Researcher: The target is an HTH merR-type domain-containing protein from Alphaproteobacteria.

Target sequence: MARSRHVYTLKEVAALIGENLELIEEVTANSDNIIDGEMIHVSDGSEYGTRALTQDGVECLQDLLADIRTWDGGIRAFLVGEQCDPGMIERVMADEKKR

Starting minibinder sequence: MSERELKKVKRRIRNAIIRGYRELKKKARKELAKQPEIAEELVQEFKKEFHKQIKALDEASEEELKKVVKEFEKTRKILLKKLNYYINLYN

Modeller: All structures and binding effects here are computed predictions, not experimental measurements.

Researcher: The first trial is F50K, in the binder's second helix, where Phe50 rests against the target's Asp32. What happens?

Modeller: The variant is predicted to bind much more tightly. Lys50 still lies against Asp32 and adds a salt bridge, so a positive side chain probably suits this acidic loop better than an aromatic ring. This design becomes the reference, on which further mutations are made.

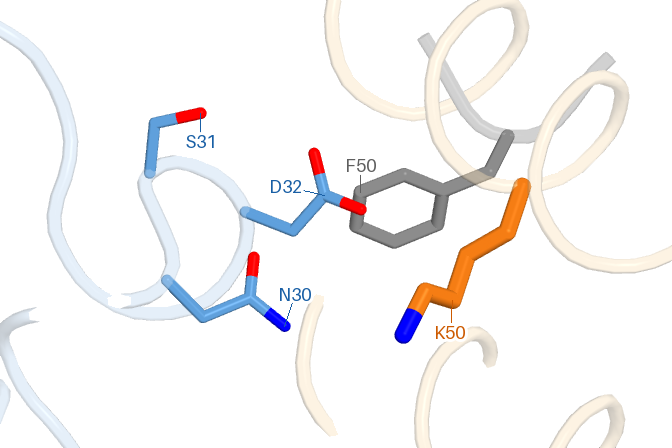
F50K beside target Asn30, Ser31 and Asp32, with the old side chain gray, the new one orange and target residues blue. These views use one predicted model apiece and draw its polar contacts as dashes; the text follows the consensus of the predictions, so the two can differ.

Researcher: What about K7N+R14K, in the first helix? Lys7 forms a salt bridge with target Asp56, and Arg14 leans on target Ile35.

Modeller: Predicted affinity decreases sharply, and the binder cannot be placed reliably on the target. Losing the charge pair with Asp56 may contribute, but this trial cannot separate the two mutations.

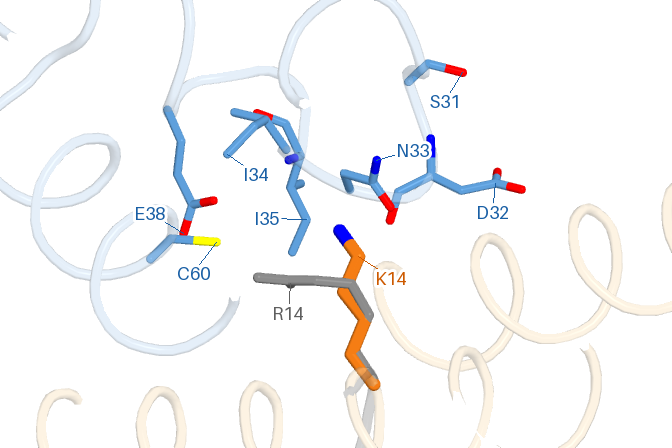
R14K, with the variant overlaid on the earlier pose, near target Asp32, Ile35 and Glu38.

Researcher: In the same helix, Arg29 hydrogen-bonds to the backbone of target Gly81 and touches Gln83. How does R29Y fare?

Modeller: It is predicted to bind more weakly. Tyr29 finds no lasting contact, perhaps because its rigid ring fits poorly beside this target loop. Arg29 stays.

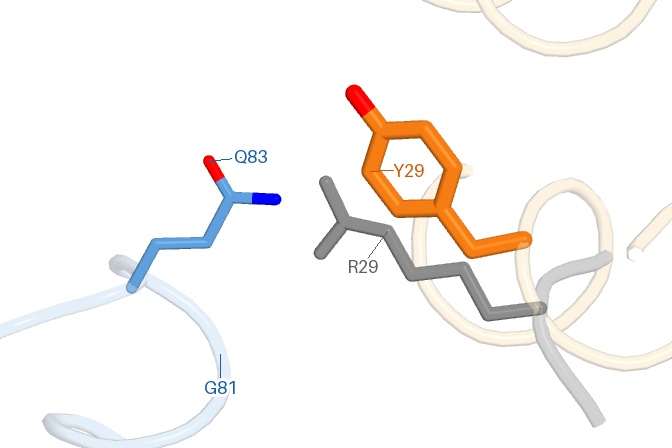
R29Y with target Gly81 and Gln83.

Researcher: N15F+H51R changes both helices. Asn15 touches target Leu64 and hydrogen-bonds to Asp67, while binder His51 hydrogen-bonds to target Asp32. What is the result?

Modeller: The pair is predicted to diminish binding. Phe15 lies against target Asp63, Leu64 and Asp67, and Arg51 only grazes Asp32. Both original hydrogen bonds disappear, and either loss could matter.

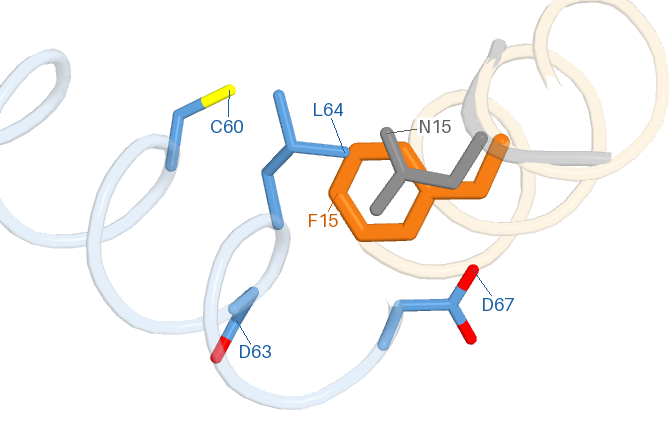
N15F among target Cys60, Asp63, Leu64 and Asp67.

Researcher: And N15D alone, replacing that same asparagine beside target Leu64 and Asp67?

Modeller: Predicted affinity decreases greatly. The binder adopts another pose, in which Asp15 has no stable partner. Aspartate cannot donate the amide's hydrogen bond, and its charge is probably repelled by target Asp63 and Asp67.

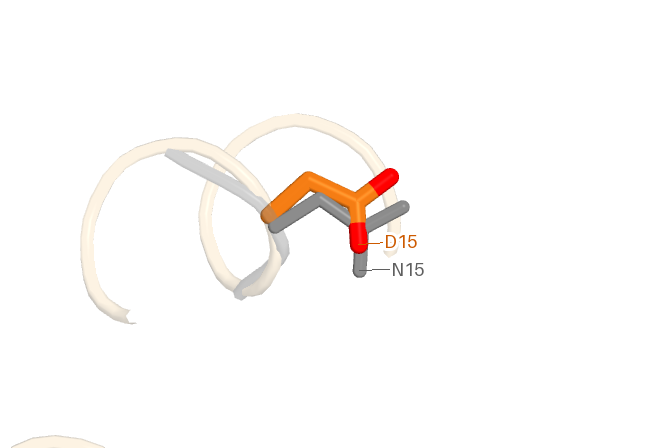
N15D, with the old binder overlaid on the new pose and no target residue near enough to draw.

Researcher: Next is R11H+K25T, in the first helix. Arg11 forms salt bridges with target Glu38, Asp56 and Glu59 and touches Cys60. Binder Lys25 pairs with target Glu82 and hydrogen-bonds to the Gly81 backbone.

Modeller: This variant is predicted to bind far more weakly. His11 sits against target Ile35, Cys60 and Asp63 without salt bridges, and Thr25 has no persistent contact. Removing charge pairs at two distant sites is a plausible cause, though neither mutation can be blamed individually.

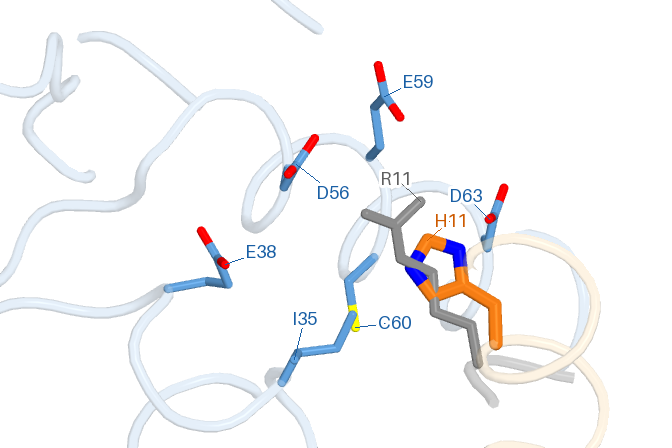
R11H with target Ile35, Glu38, Asp56, Glu59, Cys60 and Asp63.

Researcher: What does H51R do by itself, given the histidine's hydrogen bond to target Asp32?

Modeller: It is predicted to diminish binding. Arg51 hardly reaches Asp32, suggesting that hydrogen-bond geometry matters more here than positive charge. This mutation could also account for the N15F+H51R result, leaving the effect of Phe15 uncertain.

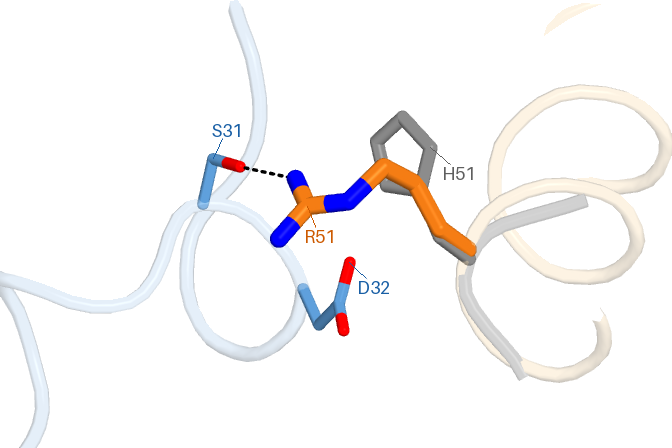
H51R beside target Ser31 and Asp32.

Researcher: Glu40, in the binder's second helix, only brushes target Gln83. What follows from E40W?

Modeller: Predicted affinity decreases steeply. Trp40 makes no consistent contact with the target, and the contacts do not explain the loss. The reference still carries only F50K.

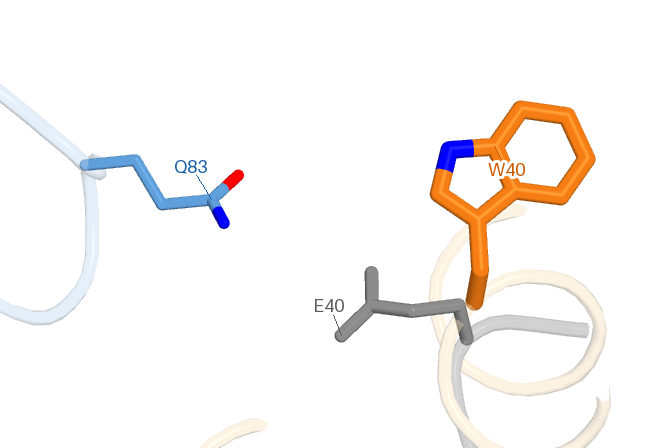
E40W with target Gln83.

Researcher: In the first helix, Arg22 lies against target Trp71 and hydrogen-bonds to the Asp72 backbone. How about R22F?

Modeller: It is predicted to boost binding greatly. Phe22 gives up the hydrogen bond and nestles against target Trp71, Phe78 and Gly81. This aromatic patch probably prefers a nonpolar partner to a charged one, despite the acidic residues around it. R22F joins F50K in the reference.

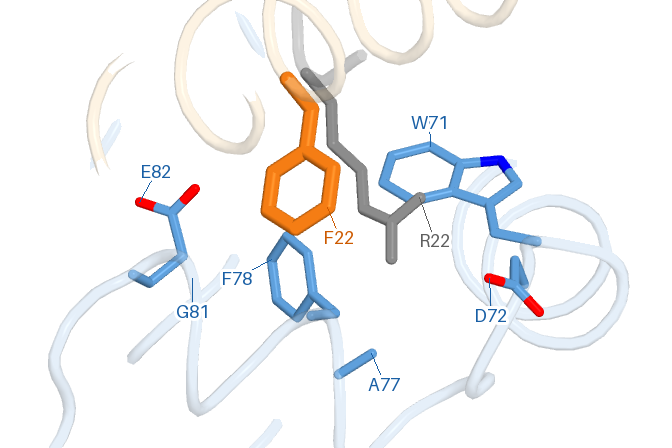
R22F with target Trp71, Asp72, Phe78 and Gly81.

Researcher: R11T+I18L also alters the first helix. Arg11 now forms salt bridges with target Glu59 and Asp63 and touches Ile35 and Cys60. Binder Ile18 contacts target Asn33, Leu64 and Trp71.

Modeller: Predicted affinity increases, and both mutations enter the reference. Thr11 rests on target Cys60 and Asp63, Leu18 keeps the isoleucine's partners, and binder Arg19 gains hydrogen bonds to target Thr70. Leucine may fit its site better, or the compact threonine may let the helix settle. Neither is isolated, but the Arg11 salt bridges appear dispensable in this combination.

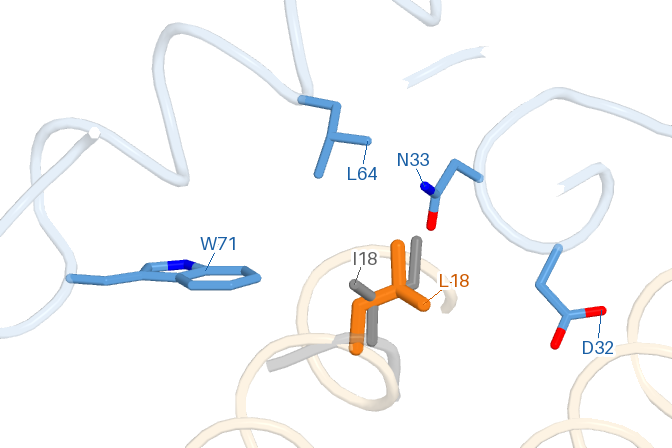
I18L among target Asp32, Asn33, Leu64 and Trp71.

Researcher: Binder Arg29 still meets the target's Gly81 backbone and Gln83. What does R29K do?

Modeller: Predicted affinity is about the same, so the reference keeps arginine. Lys29 loses the backbone hydrogen bond and just skims Gln83, which suggests those contacts contribute little in this design.

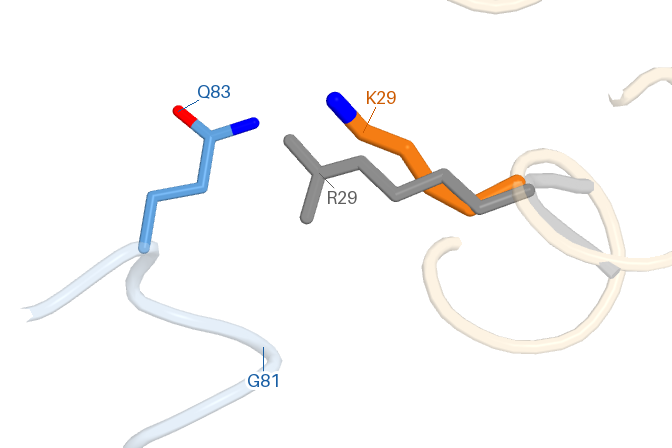
R29K with target Gly81 and Gln83.

Researcher: And R14M? In this reference, Arg14 hydrogen-bonds to the backbone of target Asp32 and rests against Asn33.

Modeller: The variant is predicted to bind about as tightly and is not carried forward. Met14 contacts target Ile34 and Ile35 instead, so nonpolar packing may offset the lost hydrogen bond. A positive charge seems optional here.

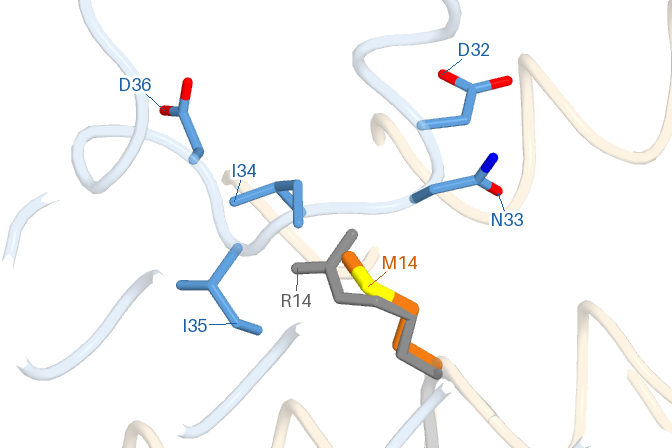
R14M beside the target stretch from Asp32 to Asp36.

Researcher: Arg19, in the binder's first helix, hydrogen-bonds to both the side chain and backbone of target Thr70 and touches Trp71. What comes of R19F?

Modeller: Predicted binding is essentially unchanged, and Arg19 stays. Phe19 keeps only the Trp71 contact. Meanwhile, binder Asn15 regains its hydrogen bond to target Asp67, and binder Leu18 parts from Trp71. These gains and losses may roughly cancel.

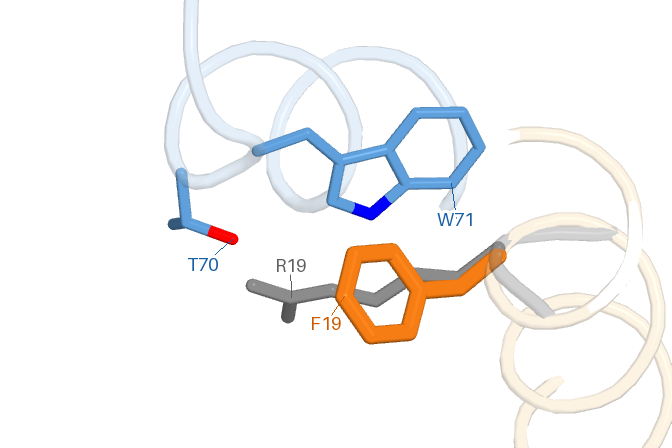
R19F with target Thr70 and Trp71.

Researcher: E40T returns to the binder glutamate that lightly touches target Gln83. How does it compare?

Modeller: Predicted affinity holds level, and the reference is unchanged. Thr40 has no stable target contact. Although the background differs, this suggests that the E40W result has more to do with adding tryptophan than with removing glutamate.

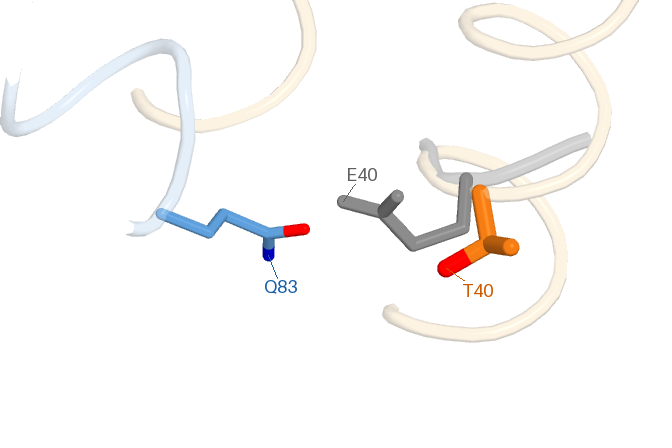
E40T with target Gln83.

Researcher: What about E23L, in the first helix, where Glu23 makes marginal contact with target Asp72?

Modeller: It is predicted to leave binding much as it is, and is not kept. Leu23 does not engage the target steadily. Removing a negative charge near an aspartate might seem useful, but this position is probably too peripheral to matter.

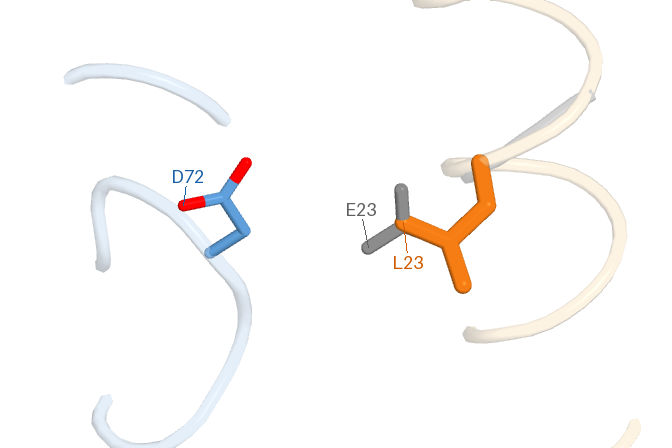
E23L with target Asp72.

Researcher: Binder Phe22 now sits against target Trp71 and Ala77. What happens with F22M?

Modeller: The two designs are predicted to bind similarly, so Phe22 remains. Met22 reaches target Trp71, Phe78 and Gly81. Together with R22F, this suggests that the patch favors a sizeable hydrophobic side chain, which need not be aromatic.

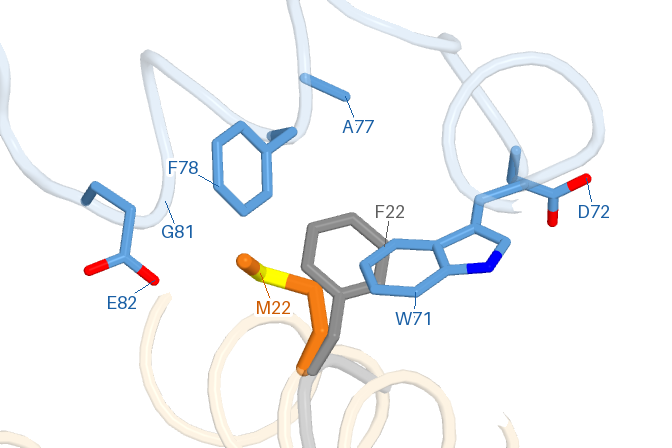
F22M among target Trp71, Ala77, Phe78 and Gly81.

Researcher: And N15M? Asn15 currently touches target Leu64 and Asp67 without a hydrogen bond.

Modeller: Predicted affinity barely moves, and Asn15 is retained. Met15 keeps both partners and adds target Asp63. The site seems to accept a neutral side chain of either polar or nonpolar character, consistent with charge being the trouble in N15D.

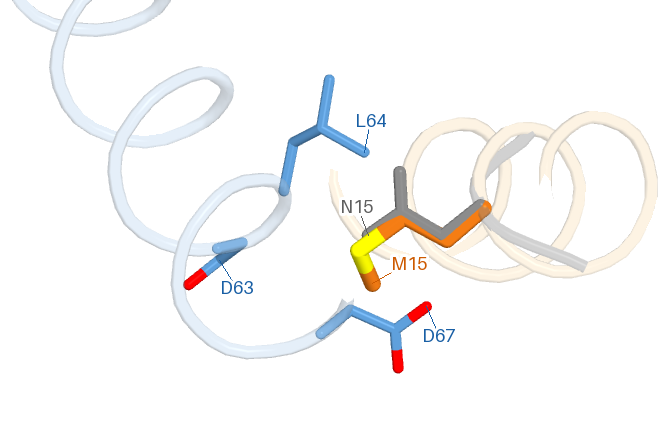
N15M beside target Asp63, Leu64 and Asp67.

Researcher: R29N shortens the binder side chain that reaches target Gly81 and Gln83. What is the effect?

Modeller: There is no appreciable change in predicted binding, and the reference stands. Asn29 holds no regular contact with the target. Lost contacts alone therefore seem unlikely to explain R29Y, whose result may reflect the tyrosine itself or the earlier background.

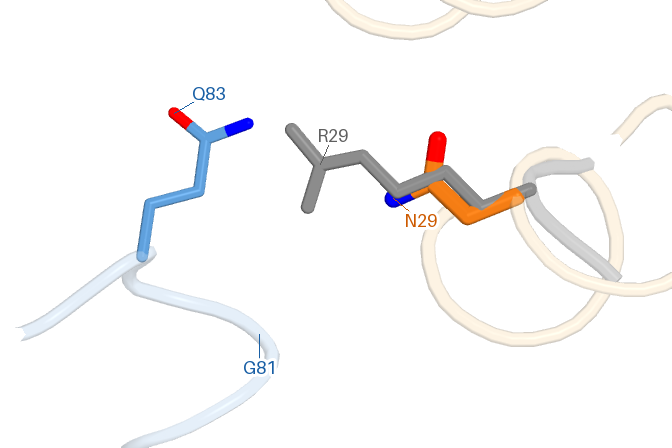
R29N with target Gly81 and Gln83.

Researcher: Which design is best overall?

Modeller: The one carrying R11T+I18L+R22F+F50K. It is predicted to bind much more tightly than the start, and its interface is modelled with confidence.

Final sequence: MSERELKKVKTRIRNAILRGYFELKKKARKELAKQPEIAEELVQEFKKEKHKQIKALDEASEEELKKVVKEFEKTRKILLKKLNYYINLYN

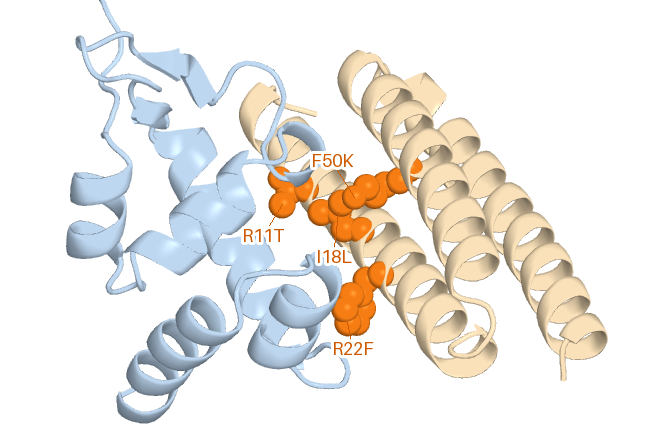
The whole final complex, with the target pale blue, the binder pale orange and side chains that differ from the start as orange spheres.

Researcher: So what does this target want from a binder?

Modeller: The predictions favor a first helix with a hydrophobic center and positive flanks. At the center, binder Leu18 meets target Asn33, Leu64 and Trp71, and position 22 suits phenylalanine or methionine against the Trp71 patch. On one flank, binder Arg4 and Lys7 pair with the target's acidic cluster of Glu38, Asp56 and Glu59. On the other, binder Lys25 and Lys26 pair with target Glu82 and Asp72, respectively. No trial isolates these flanking charges, so their individual worth is uncertain.

On the second helix, the predictions favor lysine at 50 and histidine at 51, near target Asp32, although Lys50 is not among the direct contacts in the final model. Back on the first, threonine works at 11 when accompanied by Leu18, and 15 accepts asparagine or methionine. Binder positions 14, 19, 23 and 29 tolerate some substitutions without predicted gain.

The predictions argue against aspartate at 15, arginine at 22 or 51, tyrosine at 29 and tryptophan at 40, as well as the pairs K7N+R14K and R11H+K25T. Acidic as this surface is, positive charge is expected to help only where it fits, and the aromatic patch is better met by a nonpolar side chain.